The starting design is an antibody Fv that sits along one helix of its target, a GYD domain-containing protein from Chloroflexota. All structures and binding outcomes here are computed predictions, not measurements.

Target sequence: MKHMAILTHGPETCAAAIAEIGDKANSALAQLEVGSEKNGVTIEGFWVDPPGHQFYLLADAPNAHAVSQLTVELQLFHWNTVDIHAVITVEEARSLIAH

Starting design: VH: EVQLQESGPSLVKPSQTLSLTCSVTGDSRTHFLWSWIRKFPGNKLEYMGYIDILGGPGYHPSLKSRISITRDTSKNQYYLQLNSVTTEDTATYYCASATGRVWGAGTTVTVSS VL: DIVLTQSPATLSVTPGDSVSLSCRASQSVDGYLHWYQQKSHESPRLLIKYADKLASGIPSRFSGSGSGTDFTLSINSVETEDFGMYFCQQVYTEISTFGGGTKLEIK

A model of the two together, with the target as the first chain:
């Protein structure tokens, strides 16, 4: 089941401004593939919006808790607010509303 | 699915620089990190370091002063450079995926006069 | 560094025997432990991922168990193709480590 996770931080907790946060961001990237596989999460896309201080993660996972657990294990939860949305493709949405 | 292949010289003299290439072919879009690992005579494995898809490397502390891992994204190639080698660097060198599912065939490097 | 200690160093068995190989970590690696087989002149082959999950294409006679610091690889009814080296690897830290290996050899 697809999830879009939106991770938001402030300018005062940004990886570009604070070396310690930059180290956490680098560590998260280094562990992303292993951590996602262990938690049953498949990464389908990963985007950054530097001016918006946001990351966007499209993930296939059994539920939102698997995605949330991944953000905790990667230490992203400590410097980001995490919003997780269950999402479907346009094709899937069409089948839900088709008559 | 991806395939990995190491290439480089099989013989390097002491004090010189060992340079190896990992060539990645196939669909690598779900891979965010590539590792370099070596196997010594006597069947001991050592994780040397990694490089992520943004070019950020990480190194084993014992190698940090003389190791460099870089990339050329246009060629989908990843490079290992080990400076000031000694006979103790004689090993078979592998590149591998982060999860360990895919390994190259390995390349044996002998450090000898 | 997290040190992984494998035991025994060598295990001599007859085909058809069932065996267990041990890997102990110097500190908790949670469930982030892989097992590999490596035969002469071959690359390592992933057998068990994340302590207890069978890797794709691996025969069901292989299984893994454990968490934290103590891990076991089990081979039910060893076949002649199973002889070779076995390594554990922790992937808990960014810079992973390997155990010293167990050699499975014919008695």
């Amino acid at each position: 089941m697809k999830h879009m996770a939106i991770l938001t931080h402030g300018p005062e907790t940004c990886a570009a401004a604070i070396a310690e946060i930059g180290d956490k961001a680098n560590s998260a990237l280094a562990q992303l593939e292993v951590g996602s596989e262990k938690n049953g999460v498949t990464i389908e896309g990963f985007w950054v919006d530097p001016p918006g201080h946001q990351f966007y993660l499209l993930a296939d996972a059994p539920n939102a808790h698997a995605v949330s657990q991944l953000t905790v294990e990667l230490q992203l939860f400590h410097w980001n607010t995490v919003d997780i949305h269950a999402v479907i493709t346009v094709e899937e949405a069409r089948s839900l509303i088709a008559h | 699915e991806v395939q990995l292949q190491e290439s480089g010289p099989s013989l390097v003299k002491p004090s010189q620089t060992l340079s190896l290439t990992c060539s990645v072919t196939g669909d690598s879009r779900t891979h965010f990190l590539w590792s370099w690992i070596r196997k010594f005579p006597g069947n001991k494995l050592e994780y040397m370091g990694y490089i992520d898809i943004l070019g950020g490397p990480g190194y084993h502390p014992s190698l940090k002063s003389r190791i460099s891992i870089t990339r050329d994204t246009s060629k989908n190639q990843y490079y290992l450079q080990l400076n000031s080698v000694t006979t103790e660097d004689t090993a078979t060198y592998y590149c591998a995926s982060a999860t360990g599912r895919v390994w190259g065939a390995g390349t044996t490097v002998t450090v000898s006069s | 560094d997290i040190v992984l200690t494998q035991s025994p160093a060598t295990l001599s068995v007859t085909p058809g025997d069932s065996v267990s190989l041990s890997c102990r970590a110097s500190q908790s690696v949670d469930g982030y432990l892989h097992w590999y087989q490596q035969k002469s002149h071959e690359s390592p082959r992933l057998l068990i991922k994340y302590a207890d999950k069978l890797a794709s294409g691996i025969p069901s006679r292989f299984s893994g168990s454990g968490s934290g610091t103590d891990f076991t690889l089990s081979i039910n009814s060893v076949e002649t193709e199973d002889f070779g080296m076995y390594f554990c690897q922790q992937v808990y830290t960014e810079i992973s480590t390997f155990g010293g290996g167990t050699k499975l050899e014919i008695k």

Binder residues carry the prefix H: (heavy chain) or L: (light chain) and are numbered sequentially along each chain; unprefixed residues belong to the target. The heavy loops cover Leu29, Ala30, Leu32 and Glu33, reaching Glu37 and the strand residue Ile43. The light chain meets Ser27, Ala30, Gln31, Val34, Glu37, Lys38 and Glu73, with a salt bridge from L:Lys49 to Glu37. Each mutant is compared with the parent sequence, the best design up to that point.

Introducing L:Tyr50Gly is predicted to lower binding sharply. This CDR-L2 tyrosine lies against Val34, Glu37 and Lys38, and hydrogen-bonds to Glu37 and the Val34 backbone. Glycine has no side chain to offer, which may be why the mutant cannot be placed reliably on the target.

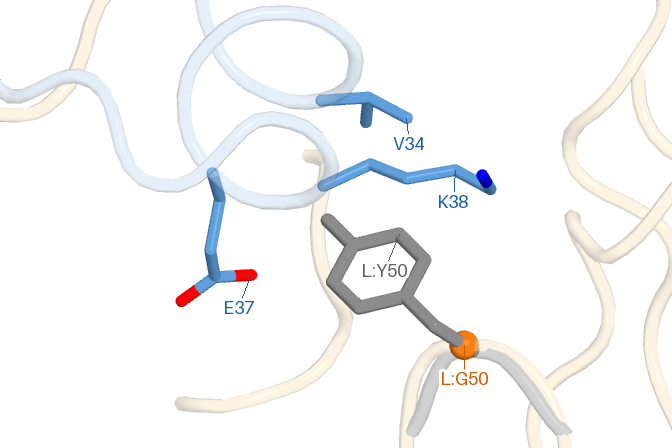
L:Tyr50Gly overlaid on the parent pose near Val34, Glu37 and Lys38, with old side chains gray, new ones orange and target residues blue. Here and below, any dashes link polar atoms that lie close in one sampled model; some don't hold up in repeat predictions, and the text doesn't count them.

Carrying H:Asp52Tyr and L:Tyr92Leu, the binder is expected to be much weaker than the parent sequence. H:Asp52 in CDR-H2 rests against Leu29, and the backbone of L:Tyr92 in CDR-L3 hydrogen-bonds to Gln31. No dependable pose emerges. A large ring may crowd the helix near Leu29, but this mutant cannot separate the two swaps.

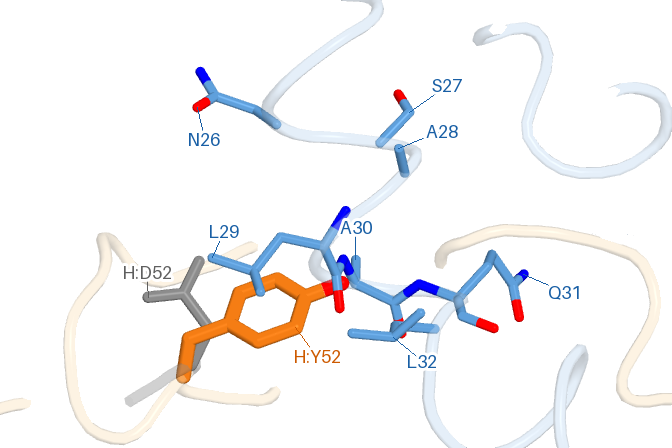
H:Asp52Tyr overlaid on the parent pose beside target residues Asn26 to Leu32.

If H:Ala98Gly with H:Thr99Ser is tested, it should come out far behind the parent sequence. Both CDR-H3 residues touch Glu33, and the threonine also reaches Glu37. Each swap removes a methyl group, plausibly loosening the fit and the loop, and the mutant's position is uncertain.

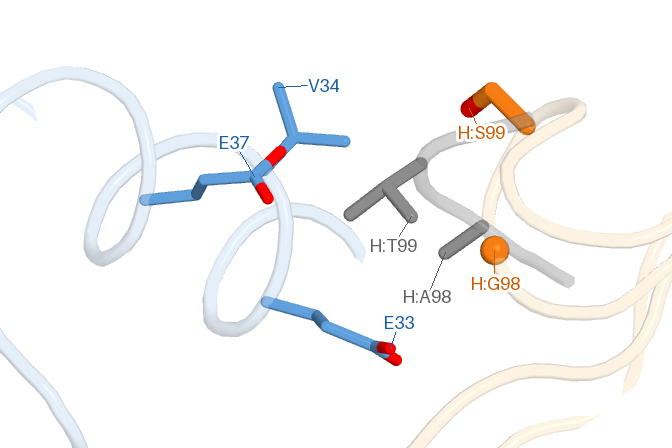
H:Ala98Gly and H:Thr99Ser overlaid on the parent pose near Glu33, Val34 and Glu37.

Introducing H:Ser28Thr is predicted to raise binding. Neither residue makes a lasting target contact from this CDR-H1 position, so the contacts do not explain the gain. The swap joins the parent sequence.

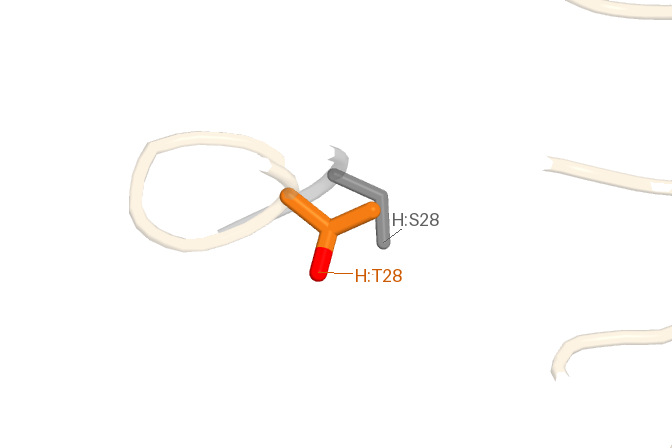
H:Ser28Thr, with no target residue close enough to draw.

Carrying H:Leu33Phe and H:Thr99Ile, the binder is probably far weaker. The CDR-H1 leucine sits against Ala30, and the threonine against Glu33 and Glu37. Both replacements are bulkier, and isoleucine puts a wholly nonpolar group beside two carboxylates. Either could account for the lack of a credible pose.

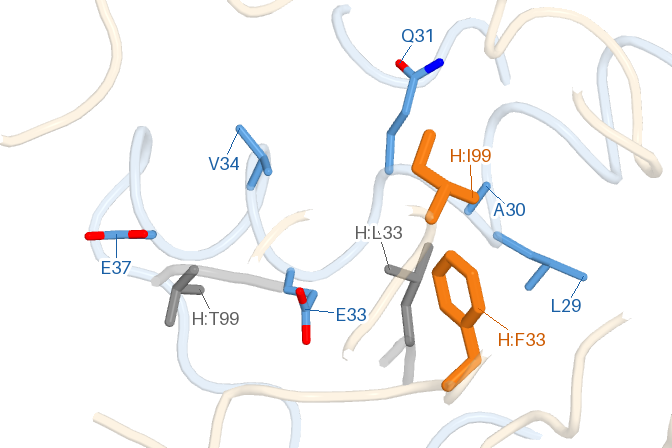
H:Leu33Phe and H:Thr99Ile near Leu29, Ala30, Glu33 and Glu37.

If H:Asp52Val with H:Thr99His is tested, it should fall behind the parent sequence. The pose shifts. Valine touches Asn26 and Ala30 as well as Leu29, while histidine leaves the glutamates to hydrogen-bond with the Ala30 backbone. H:Gly56 gains a backbone bond to Asn26, and L:Glu94 meets Gln31. However, Glu33 loses its hydrogen bonds to H:His31 and the H:Phe32 backbone, and its contact with H:Ala98. The new contacts apparently do not repay that loss.

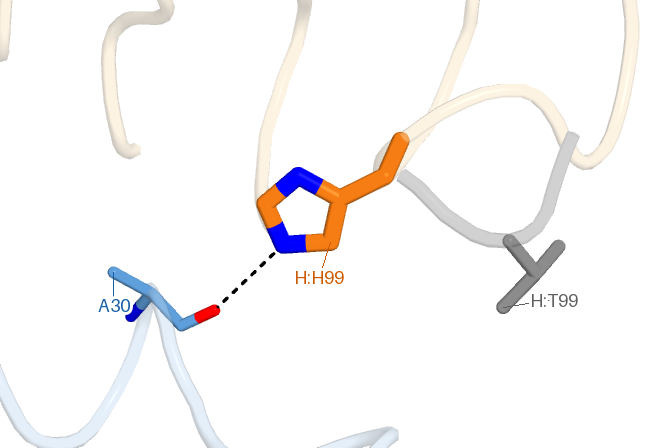
H:Thr99His near Ala30, with the parent binder overlaid on the new pose.

Introducing L:Tyr92Leu alone is predicted to lower binding. The backbone hydrogen bond to Gln31 fades to a marginal contact, suggesting that the tyrosine helps position the loop. The drop is smaller than when H:Asp52Tyr accompanies it, so that swap probably adds its own cost.

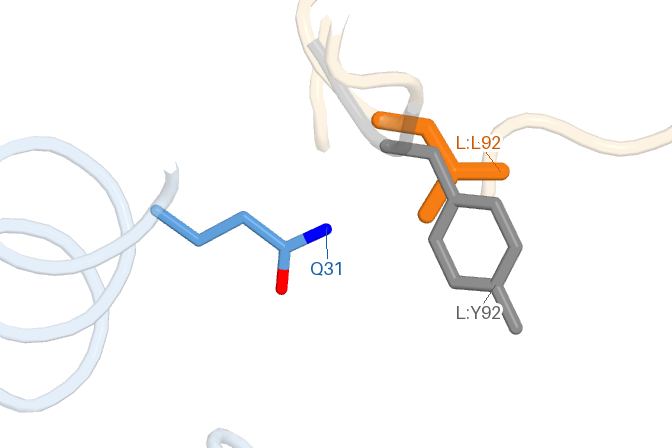
L:Tyr92Leu beside Gln31.

Carrying H:Ala98Gly and H:Thr99Ser, now alongside H:Thr28, the binder is again expected to be much weaker. As before, trimming the side chains that meet Glu33 and Glu37 leaves no reliable pose.

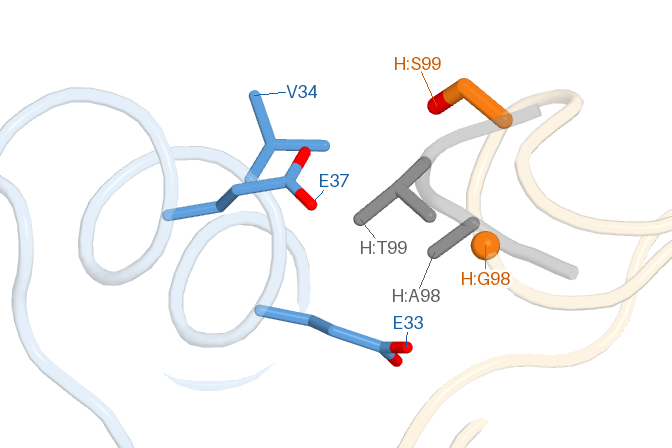
H:Ala98Gly and H:Thr99Ser overlaid on the parent pose beside Glu33, Val34 and Glu37.

If L:Tyr50Gln is tested, it should come out far behind. Glutamine can form hydrogen bonds but lacks the flat ring that spans Val34, Glu37 and Lys38. The mutant's placement is unresolved, so polarity alone seems a poor substitute.

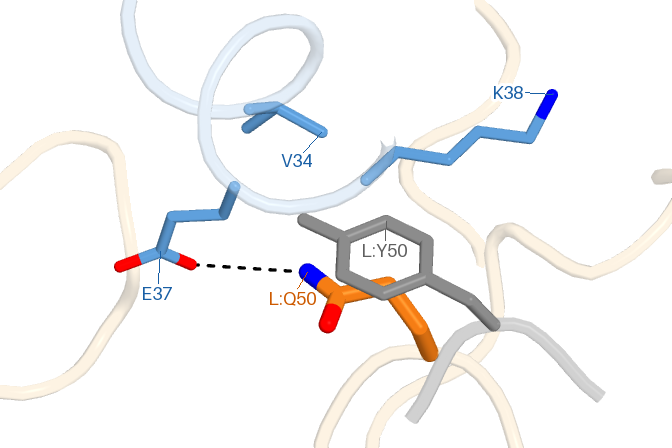
L:Tyr50Gln near Val34, Glu37 and Lys38.

Introducing H:Thr30Ala and L:Tyr32Arg is predicted to lower binding greatly, and no pose is trustworthy. The threonine only grazes Glu33, Thr42 and Ile43, whereas the CDR-L1 tyrosine covers Val34 and Lys38 and hydrogen-bonds to Glu73. Arginine might pair with Glu73 but would also bring positive charge near Lys38. It is the likelier cause, though it is not tested alone.

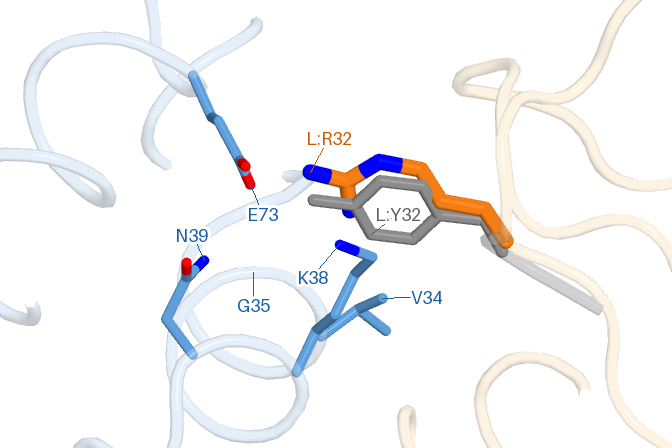
L:Tyr32Arg overlaid on the parent pose near Val34, Lys38 and Glu73.

Carrying H:Asp52Lys, the binder is probably much weaker. A short acidic side chain against Leu29 becomes a long basic one, and the complex cannot be modelled with certainty. Together with the tyrosine mutant, this suggests little room for long side chains here.

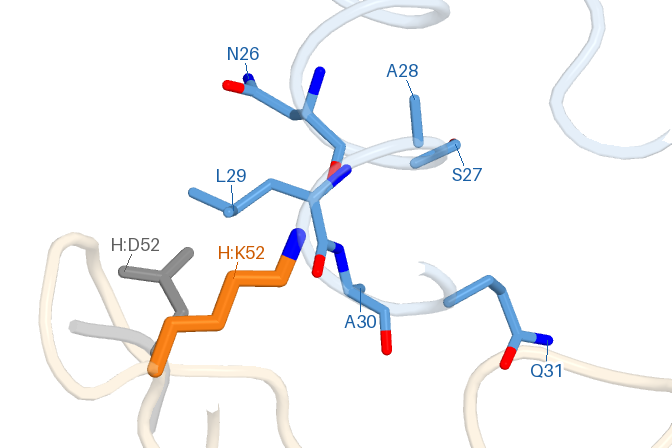
H:Asp52Lys overlaid on the parent pose beside target residues Asn26 to Gln31.

If L:Tyr50Gly with L:Glu94Thr is tested, it should come out about level with the parent sequence. Glycine keeps only a faint contact with Lys38. Threonine, in CDR-L3, gives up the glutamate's hydrogen bond to Ser27 and just brushes Ala30 and Gln31. Elsewhere, H:Phe32 meets Leu29, the H:Leu33 backbone bonds to Glu33, and L:Asp30 forms a salt bridge with Lys38. Since L:Tyr50Gly alone fares so poorly in the starting design, removing L:Glu94 may be compensating, although H:Thr28 is also present now. Neither swap is kept.

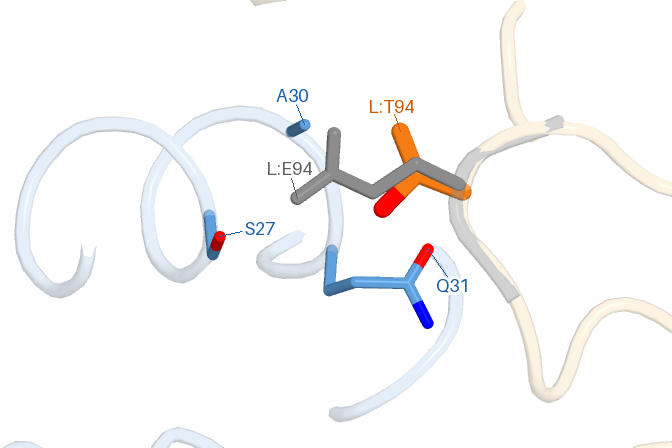
L:Glu94Thr near Ser27, Ala30 and Gln31.

Introducing L:Glu94Pro is predicted to raise binding greatly. Proline loses the Ser27 hydrogen bond but fits against Ser27, Ala30 and Gln31. H:Ile53 also gains contact with Leu29, and L:Tyr32 with Gly35. A compact, uncharged ring probably suits this patch better than a carboxylate, and may stiffen the loop. The mutant becomes the parent sequence.

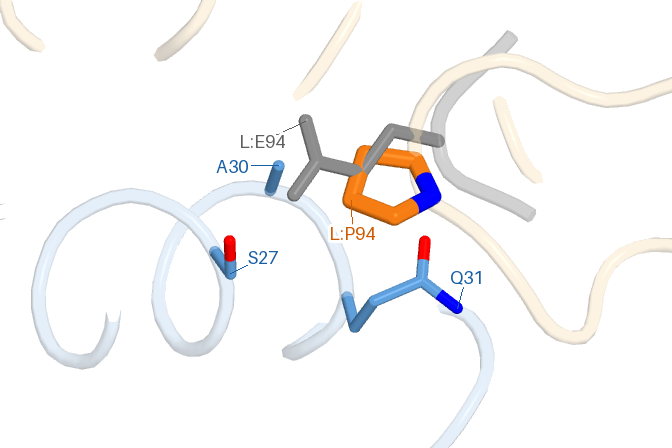
L:Glu94Pro near Ser27, Ala30 and Gln31.

Carrying H:His31Thr, the binder is expected to be weaker. The CDR-H1 histidine lies against Glu33 and hydrogen-bonds to it. Threonine, probably too short, hardly reaches it, and H:Ala98 loses its Glu33 contact too.

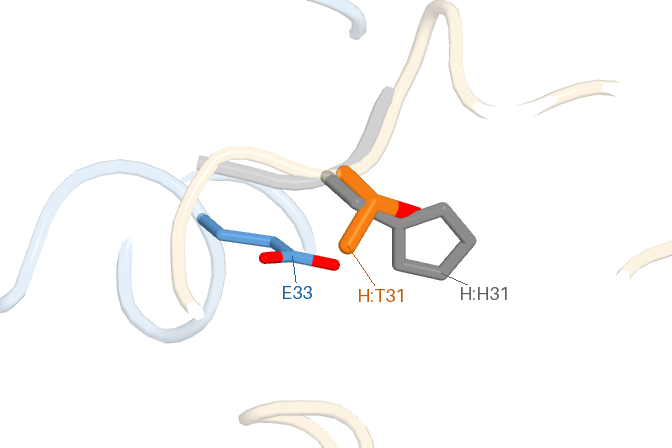
H:His31Thr beside Glu33.

If H:Leu54Ser with L:Lys53Arg is tested, it should come out ahead. Serine gives up most of the leucine's contact with Leu29. Arginine, in CDR-L2, lies along Lys38 and hydrogen-bonds to its backbone, where the lysine has no lasting contact. The guanidinium group's reach is a plausible source of the gain, but neither swap is isolated. Both are carried forward.

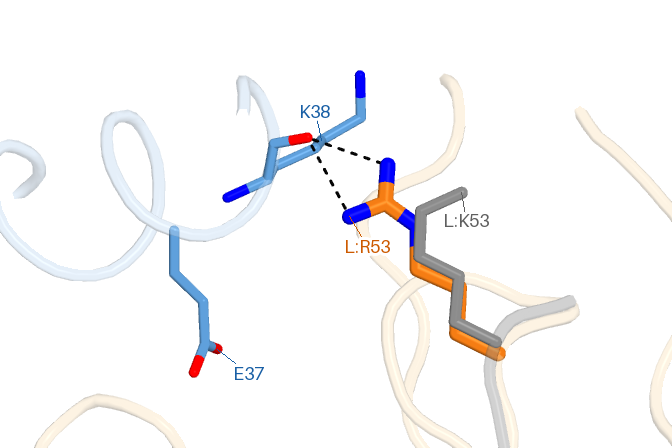
L:Lys53Arg near Glu37 and Lys38.

Introducing H:Ser54Thr and H:Arg101Val is predicted to leave binding about unchanged. Threonine skims Leu29 just as serine does, and neither residue at H:101 in CDR-H3 engages the target steadily. The parent sequence stays as it is.

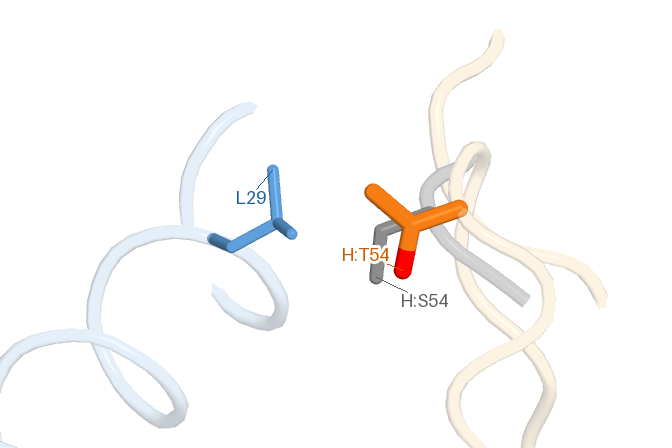
H:Ser54Thr beside Leu29.

Carrying L:Tyr32Asp, the binder is probably far weaker. Aspartate forms a salt bridge with Lys38 but loses the ring's contact with Val34 and hydrogen bond to Glu73. L:Arg53 no longer lies along Lys38, and the L:Val91 backbone loses a bond to Gln31. A like-charge approach between L:Asp30 and Glu73 disappears, but neither this nor the salt bridge seems to make up for the ring.

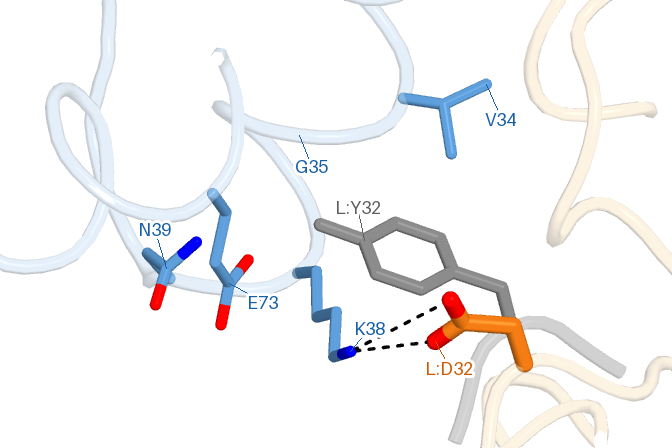
L:Tyr32Asp near Val34, Lys38 and Glu73.

If L:Tyr50Glu is tested, it should fall far behind. The swap removes the ring and hydroxyl that engage Val34, Glu37 and Lys38, and probably sets a negative charge against Glu37. No convincing pose results.

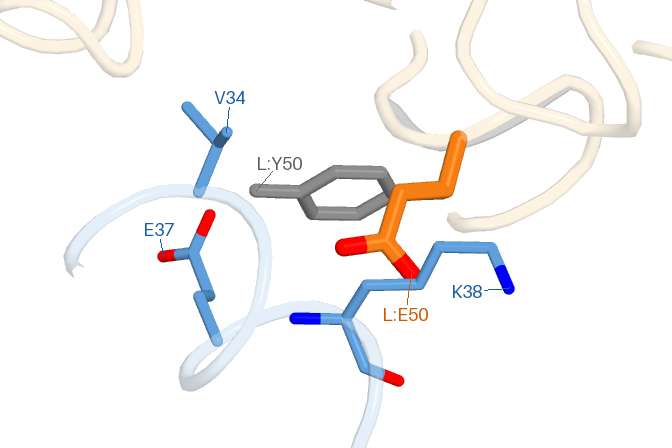
L:Tyr50Glu overlaid on the parent pose near Val34, Glu37 and Lys38.

The best design carries H:Ser28Thr, H:Leu54Ser, L:Lys53Arg and L:Glu94Pro. It has a confidently modelled interface and is predicted to bind far better than the start.

Final design: VH: EVQLQESGPSLVKPSQTLSLTCSVTGDTRTHFLWSWIRKFPGNKLEYMGYIDISGGPGYHPSLKSRISITRDTSKNQYYLQLNSVTTEDTATYYCASATGRVWGAGTTVTVSS VL: DIVLTQSPATLSVTPGDSVSLSCRASQSVDGYLHWYQQKSHESPRLLIKYADRLASGIPSRFSGSGSGTDFTLSINSVETEDFGMYFCQQVYTPISTFGGGTKLEIK

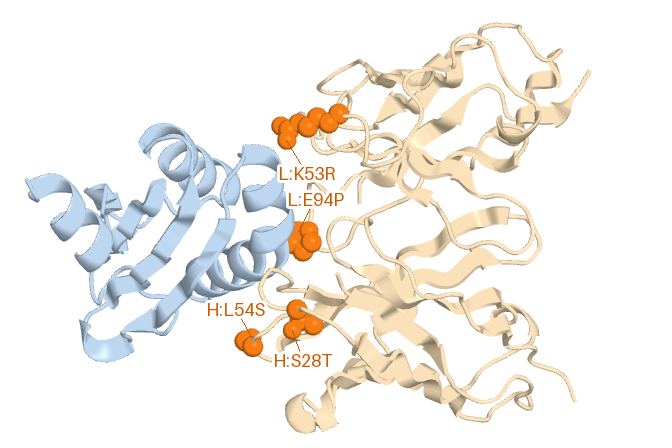
The final complex, with the target pale blue, the binder pale orange and the side chains that differ from the start as orange spheres.

Against this target, the predictions favor a close fit along the helix from Ser27 to Lys38. At Ser27, Ala30 and Gln31 they favor proline at L:94, with L:Tyr92 kept for its backbone bond to Gln31. Leu29 appears to suit a short side chain at H:52, while H:54 can be small and polar. Glu33 is best held by H:His31 and the backbones of H:Phe32 and H:Leu33, with H:Ala98 and H:Thr99 alongside. Around Val34, Glu37, Lys38 and Glu73, the preferred arrangement is tyrosines at L:32 and L:50, supported by L:Lys49 and probably L:Arg53. H:Thr28 is also favored, for reasons the contacts do not reveal.

The predictions argue against long side chains at H:52, resizing H:98 and H:99, and shifting the binder away from Glu33. They also disfavor trading either of those two tyrosines for a charged or flexible polar residue, even when a salt bridge results. Loss of L:Tyr50 is tolerated only in the mutant that also carries L:Glu94Thr, and there it brings no predicted gain.